# Side-chain replacements in a minibinder for a wheat pectinesterase domain

The target was a pectinesterase catalytic domain-containing protein from wheat (Triticum), and the sequence used may represent only one domain of it.

Target sequence: MLIGDGAARTVITGNESNRTLGTPCTATVSAQREGIIIRDVTIQNTAGPEAKQAVALLSNSNKSVFYRCQILGFQDTLLAENFLQFYKECEIAGTVDFIWGAATAVFQDCALLARRPGIMQQNVLTGQGRNGADSASGFTFQGCNVTTREDLRGVETYLGRPWQPYARVIFIHCYMDAIVHPLGWLSW

The site was built mostly from the target's strands, at M1–I3, T10–G14, V29–A31 and I38. Around them lay a short helical stretch at C25 and T26 and loops carrying charged residues such as D5, E16 and R33.

The starting design was a minibinder of 68 residues: QPRKRYRITIYDKDGNEILRFILEYRSVRVRKVRRGGITTFYFYDENGRLILRAIFDLPEVYLPLKPL

Folding the sequences together gives this model.
């Protein structure tokens, strides 16, 4: 278990990007063992919107829990790579594919915050990687808010695009700010 | 004194990575307490303020600490 002194007080910062490292190696926090619990921290990657893939949190932890965390980045902010994962009362902020991977992940009572992307980029909340009809992989957002704290005039923001052919993303009882494009979804 | 980046990697007894994270502070001091099969690492900043705790219910864990 990793426990901060509150998300505003404990800030875990990195700035690695795909300019110099493979995408998984850019993660500010990488959780690999089953049963990892992280709470009351901010995890951020500050490489910026022009830096390409730059991961704040990589979770490859079966039955992991992230509680009252801020997970902040730009492109590829949260890699929910594999296994069963639970995010509760988190703030997750990014730009392109900022929640991605093949995990079976539930996000409950989270804020999903679009940030200003790089030049010529569009915001995409999810890039879900379910690649088989029999896979349990998928993202479920329950009671979440999809919004921004920035000025996104002239920026298109989409709920997701399928990373793989069987991508599965569900929004249940979510608030969708007017920033969300009327089409909702983008093709890959 | 400038802030440094510390790469914290926690390993099990077999050398497998459990958890990895980066701390950016002027200094980081770590206190390890092992009690009843539970290992707790306490991380303190340059002012002696607790940054975070890392708690493991594992036979043996270890933590090399060095700036990036």
């Amino acid at each position: 278990m990793l426990i901060g002194d509150g998300a505003a007080r404990t800030v875990i910062t990195g700035n690695e990007s795909n300019r110099t490292l493979g995408t998984p190696c850019t993660a500010t926090v990488s959780a690999q063992r089953e049963g990892i619990i992280i709470r009351d921290v901010t995890i951020q990657n500050t490489a910026g919107p022009e830096a390409k893939q730059a991961v704040a949190l990589l979770s490859n932890s079966n039955k992991s829990v992230f509680y009252r965390c801020q997970i902040l980045g730009f492109q590829d902010t949260l890699l929910a790579e594999n296994f069963l994962q639970f995010y509760k009362e988190c703030e997750i902020a990014g730009t392109v594919d900022f929640i991605w991977g093949a995990a079976t992940a539930v996000f409950q009572d989270c804020a999903l915050l679009a940030r200003r992307p790089g030049i010529m980029q569009q915001n995409v909340l999810t890039g879900q990687g379910r690649n088989g009809a029999d896979s349990a992989s998928g993202f479920t957002f329950q009671g979440c808010n999809v919004t921004t704290r920035e000025d996104l005039r002239g920026v298109e923001t989409y709920l997701g695009r399928p990373w793989q052919p069987y991508a599965r993303v569900i929004f249940i009882h979510c608030y969708m700010d007017a920033i969300v494009h009327p089409l909702g979804w983008l093709s890959w | 004194q400038p802030r440094k980046r510390y790469r914290i990697t926690i390993y099990d007894k077999d050398g497998n990575e459990i958890l990895r994270f980066i701390l950016e502070y002027r200094s980081v001091r770590v206190r390890k307490v092992r009690r009843g099969g539970i290992t707790t690492f306490y991380f303190y900043d340059e002012n002696g303020r607790l940054i975070l705790r890392a708690i493991f219910d594992l036979p043996e864990v270890y933590l090399p600490l060095k700036p990036l």

Its second strand, including residues 18–22, formed backbone hydrogen bonds with target T28, S30, Q32 and R33, while its fifth strand paired with target M1 and I3. Each variant was made from the running best and compared with it. All structures and binding outcomes here were computed, and none was tested by experiment.

## I22K

With I22K, the binder was predicted to hold the target far more firmly. The isoleucine, on the second strand, had offered only backbone pairing with target T28. Lysine kept this, lay against T28, formed a salt bridge with target E16 and hydrogen bonded to the backbone of target C25 and A27. Next door, binder L23 gained contact with target I12. The gain probably arose because a long, flexible chain could carry a positive charge to a cluster of oxygen atoms that isoleucine had no means of engaging. This variant became the running best.

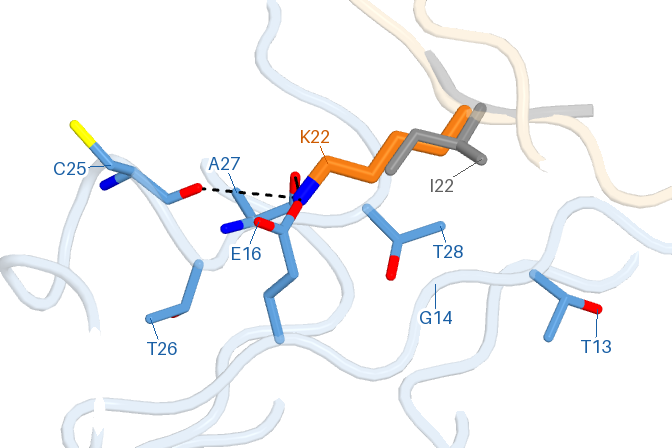
I22K near target E16, C25, A27 and T28, with the old side chain in gray, the new one in orange and target residues in blue. These views use one predicted model apiece and draw its polar contacts as dashes; a bond that most other predictions lack is treated as absent in the text.

## I55M

Against the target, the I55M variant was predicted to perform worse than the running best. Both residues paired through the fifth strand's backbone with target M1, but elsewhere binder F21 lost contact with target I12. Isoleucine's branched side chain may have supported the strand better than flexible methionine, although the local contacts gave no explanation. I55 was kept.

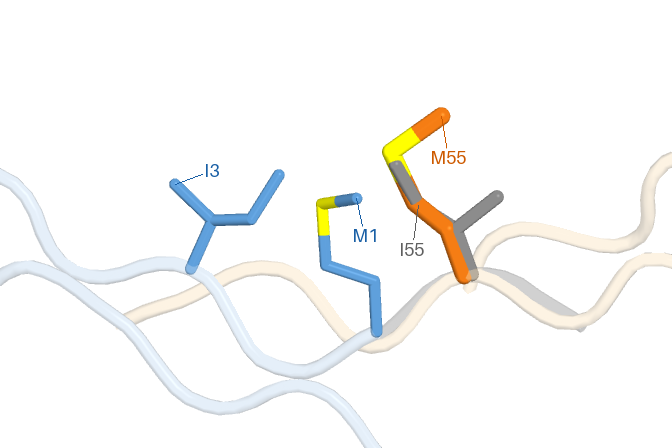
I55M beside target M1 and I3.

## F21S

For the F21S variant, the modelled interface bound far worse. The phenylalanine ring had projected from the second strand onto a hydrophobic patch formed by target L2, I12 and V29. Serine merely grazed I12, T28 and V29, and binder K22 no longer rested on T28. A new contact between binder R53 and target I3 did not compensate. The small polar side chain probably left the patch poorly covered, and F21 stayed.

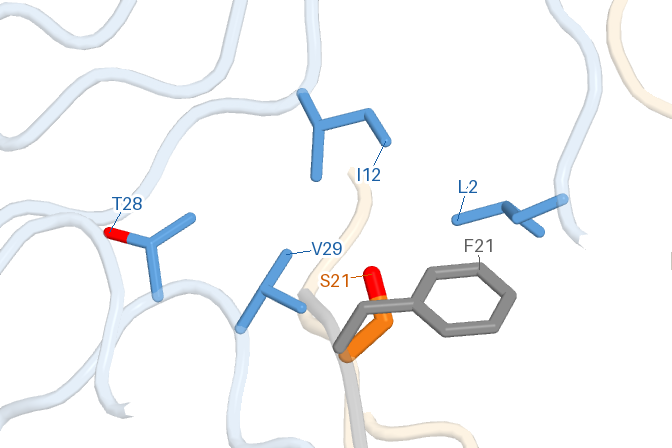
F21S with target L2, I12, T28 and V29.

## R53F

With R53F, the binder was expected to hold the target less firmly. Phenylalanine preserved the fifth strand's backbone pairing with target I3 and added side-chain packing there, while binder F21 lost contact with target I12. The ring may have gained its own contact at the expense of the fit nearby, so extra hydrophobic surface was no guarantee of improvement. R53 was retained.

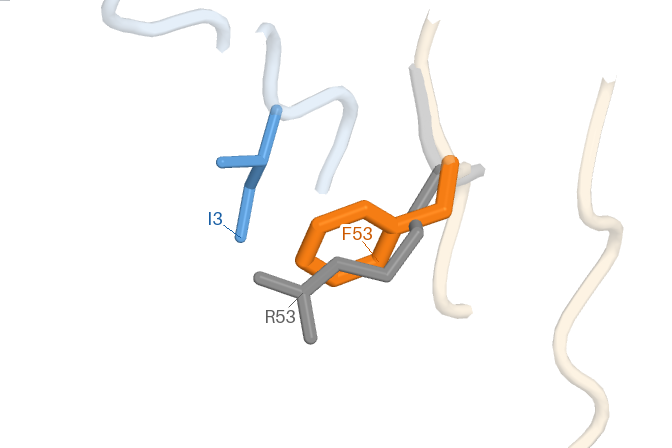
R53F next to target I3.

## R20L

Against the target, the R20L variant performed better than the running best in the prediction. In that design, the arginine on the second strand had hydrogen bonded to the backbone of target P24 and leaned on target S30. Leucine kept only the backbone pairing with S30, yet binder K22 gained a backbone hydrogen bond with target T13. Removing a long, charged side chain may have let the strand settle more closely, an effect that the contacts at position 20 alone would not have suggested. R20L was carried forward with I22K.

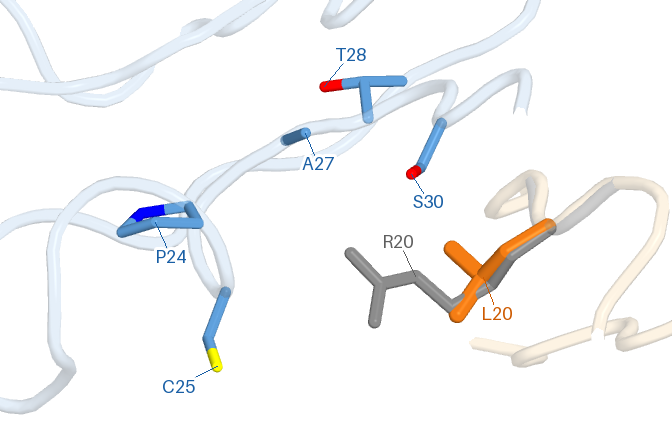
R20L with target P24, A27, T28 and S30.

## L19S

For the L19S variant, the interface was predicted to bind far worse. The leucine, also on the second strand, had nestled against target L2 and A31, whereas serine only brushed S30 and A31. Binder F21 also came away from target I12, and binder E24 from target T13. L19 and F21 pointed from the same face of the strand and shared target L2, so they probably acted as one hydrophobic unit that was weakened by shrinking either member. L19 remained.

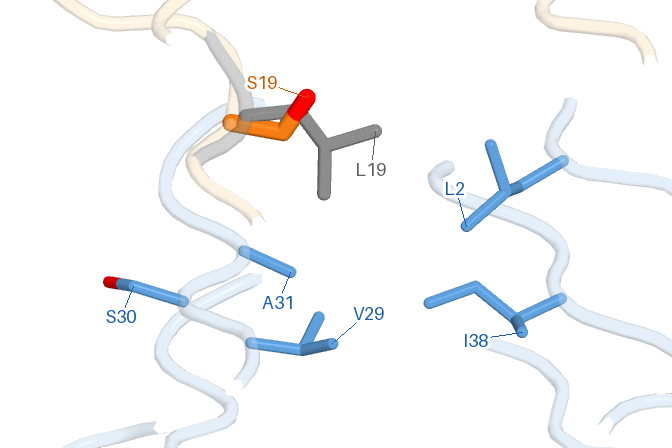
L19S among target L2, S30, A31 and I38.

## P2R

With P2R, the modelled binder held the target about as firmly as before. Neither residue, in a loop at the binder's N terminus, made lasting contact with the target. The added charge apparently had no partner, and the replacement was not adopted.

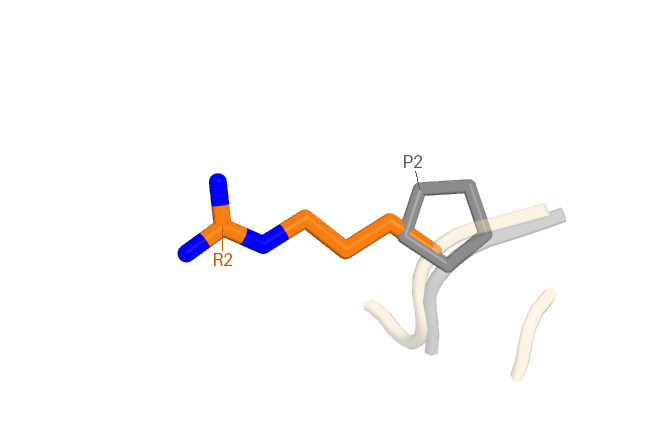
P2R, with no target residue close enough to be drawn.

## K22I

Against the target, the K22I variant was predicted to perform far worse than the running best. Restoring the original isoleucine, now alongside L20, left backbone pairing with target T28 and packing against T13 and T28. It removed the salt bridge with target E16, the hydrogen bonds to C25, A27 and T13, and the contact with G14. Binder R7 also lost its salt bridge with E16, and binder F21 and E24 lost their packing on target I12 and T13. Nonpolar contact seemed a poor substitute for the lysine's polar network, and K22 was kept.

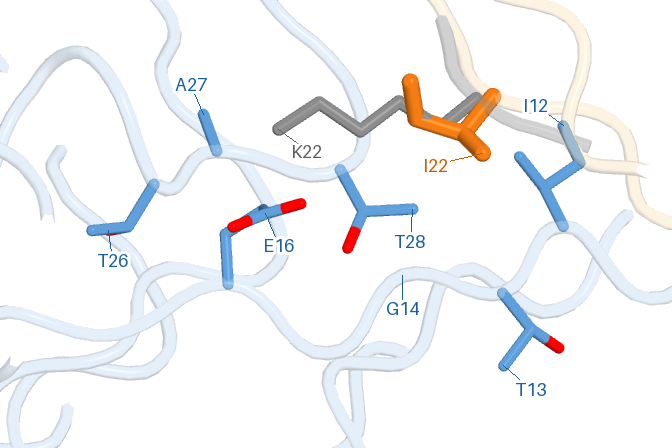
K22I with target T13, G14, E16, A27 and T28.

## R5Q

For the R5Q variant, the computed interface bound essentially no differently. On the binder's first strand, arginine and glutamine alike made only glancing contact with target N15. The charge at this peripheral position appeared to contribute little, and R5 stayed.

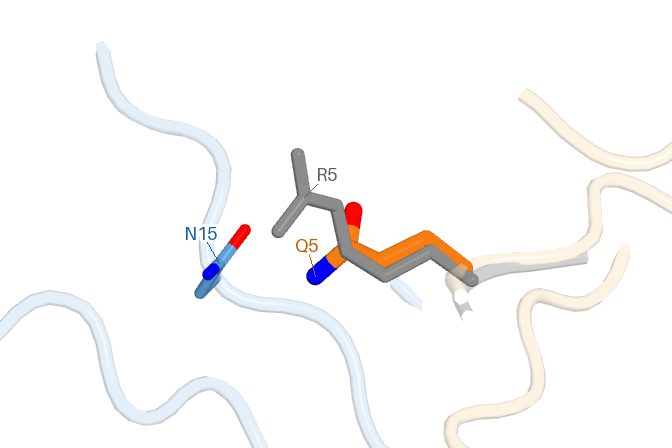
R5Q near target N15.

## F21W

With F21W, the binder was predicted to hold the target about as firmly as the running best did. Tryptophan covered the same target residues as phenylalanine, L2, I12 and V29. Binder L19 gained contact with target I36, while binder K22 and E24 lost their contacts with target T13. Taken with the serine result, this suggested that the patch needed a large hydrophobic side chain but offered no net reward for a bigger ring. F21 was retained.

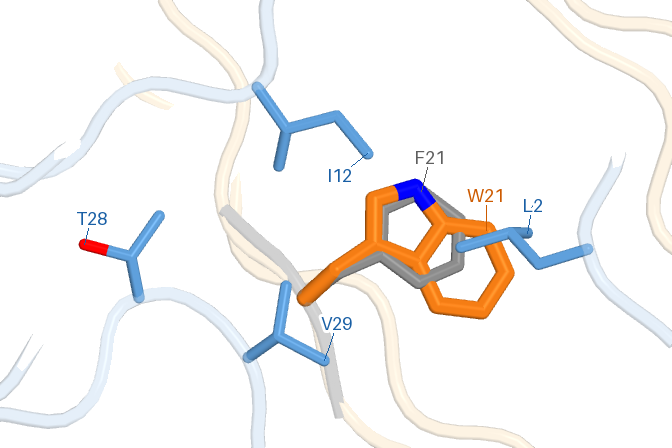
F21W with target L2, I12, T28 and V29.

## K22P

Against the target, the K22P variant was expected to perform far worse than the running best. Proline touched target I12 and T28 but made none of the lysine's polar interactions. Lacking an amide hydrogen, it was also ill suited to strand pairing, and even the backbone bonding to T28 that isoleucine had preserved disappeared. Binder E17, L23 and E24 lost their packing, and new contacts from binder R5 to target E16 and binder L20 to target S30 did not make up for it. K22 again stayed.

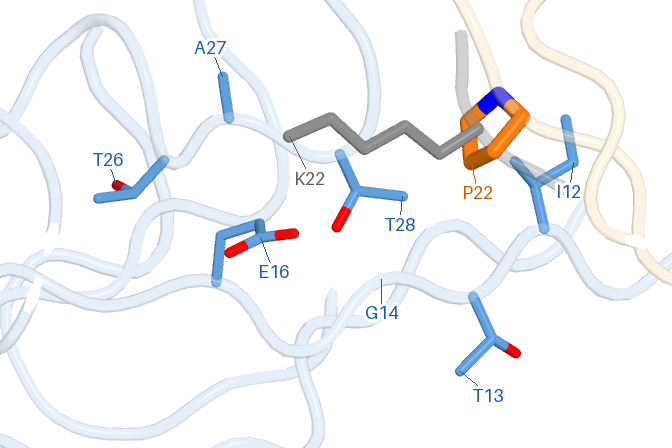
K22P with target I12, T13, E16, A27 and T28.

## E17T

For the E17T variant, predicted binding was about the same. The glutamate, in the loop before the second strand, had rested against target Q32, whereas the shorter threonine scarcely reached Q32 or R33. That contact seemed dispensable, and the running best was unchanged.

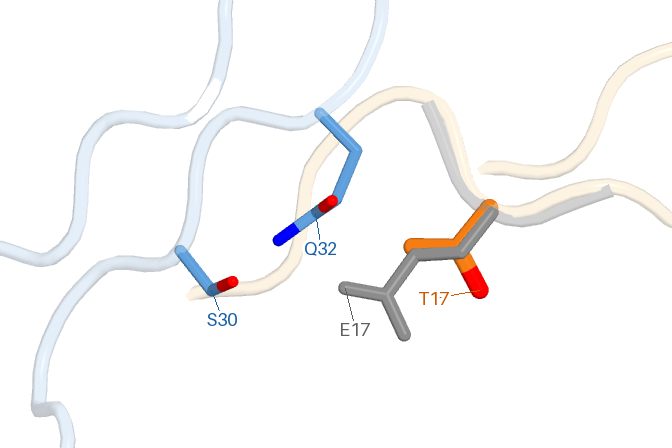
E17T near target S30 and Q32.

## I51E

With I51E, the binder's modelled hold on the target was about as firm as before. This fifth-strand position hydrogen bonded to target T10 through its backbone, which glutamate did equally well. Binder R49 gained a salt bridge with target D5 and contact with target R9, without a net benefit. The side chain at 51 apparently mattered little, and I51 was kept.

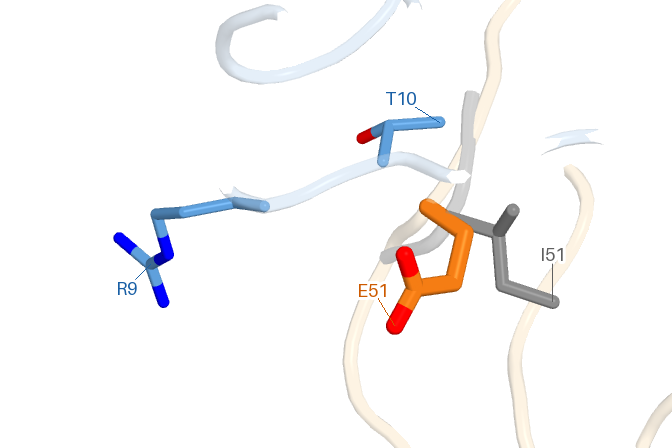
I51E beside target R9 and T10.

## A54V

Against the target, the A54V variant was predicted to perform on par with the running best. Alanine, on the fifth strand, had lain just within reach of target M1 and L2, and valine made fuller contact with L2. Since binder L19, F21 and L52 already surrounded that leucine, there may have been little left to gain. A54 remained.

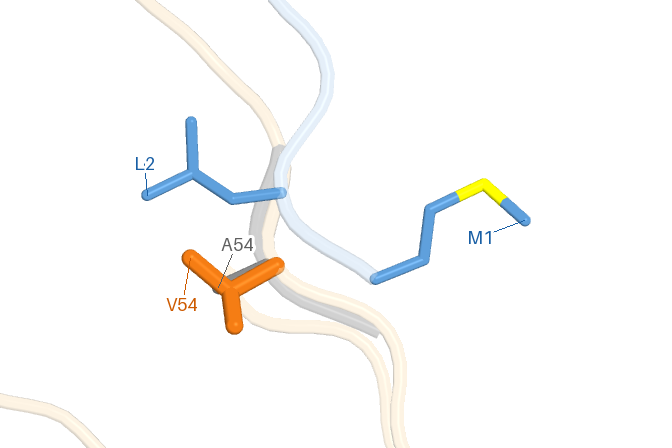
A54V next to target M1 and L2.

## P64E

For the P64E variant, the interface was predicted to bind better. Neither proline nor glutamate, on the binder's sixth strand, made sustained contact with the target, and binder R7 lost its salt bridge with target E16. The contacts therefore did not explain the gain, although removing a proline from a strand may have steadied the binder's own fold. P64E was carried forward.

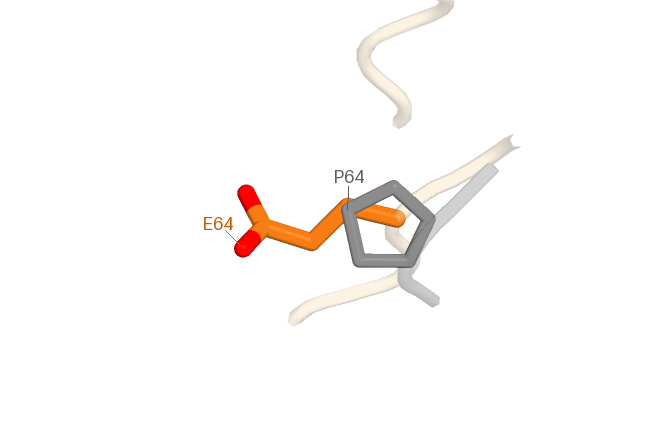
P64E, with no target residue near enough to be shown.

## The final design

The best design overall combined I22K, R20L and P64E. It was predicted to bind far better than the starting design, and its interface was modelled with confidence.

Final sequence: QPRKRYRITIYDKDGNEILLFKLEYRSVRVRKVRRGGITTFYFYDENGRLILRAIFDLPEVYLELKPL

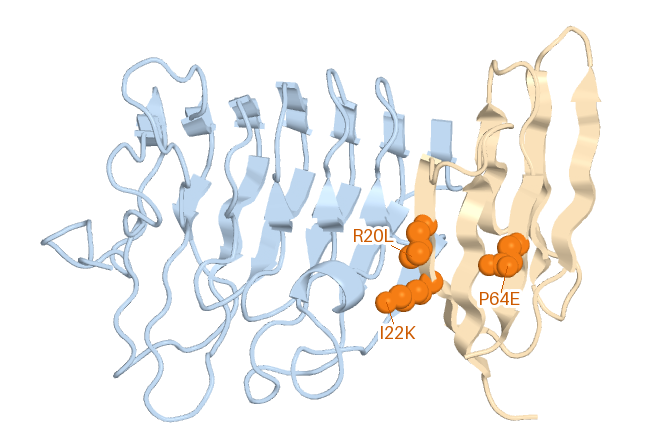
The final complex, with the target in pale blue, the binder in pale orange and the side chains that differ from the start as orange spheres.

## What the predictions favored

The predictions favored a binder that paired its second and fifth strands with the target's backbone, with positions 19, 21 and 22 carrying the clearest side-chain requirements. Position 19 called for a hydrophobic residue such as leucine against target L2 and A31, and position 21 for phenylalanine or tryptophan over target L2, I12 and V29. Position 22 called for lysine, whose charged tip reached target E16 and the backbone of C25 and A27.

Leucine was preferred to arginine at binder position 20, and glutamate to proline at 64, probably for indirect reasons. Positions 2, 5, 17, 51 and 54 tolerated the replacements tried. The replacements to avoid, by these predictions, were methionine at 55, phenylalanine at 53 and, above all, serine at 19 or 21 and isoleucine or proline at 22.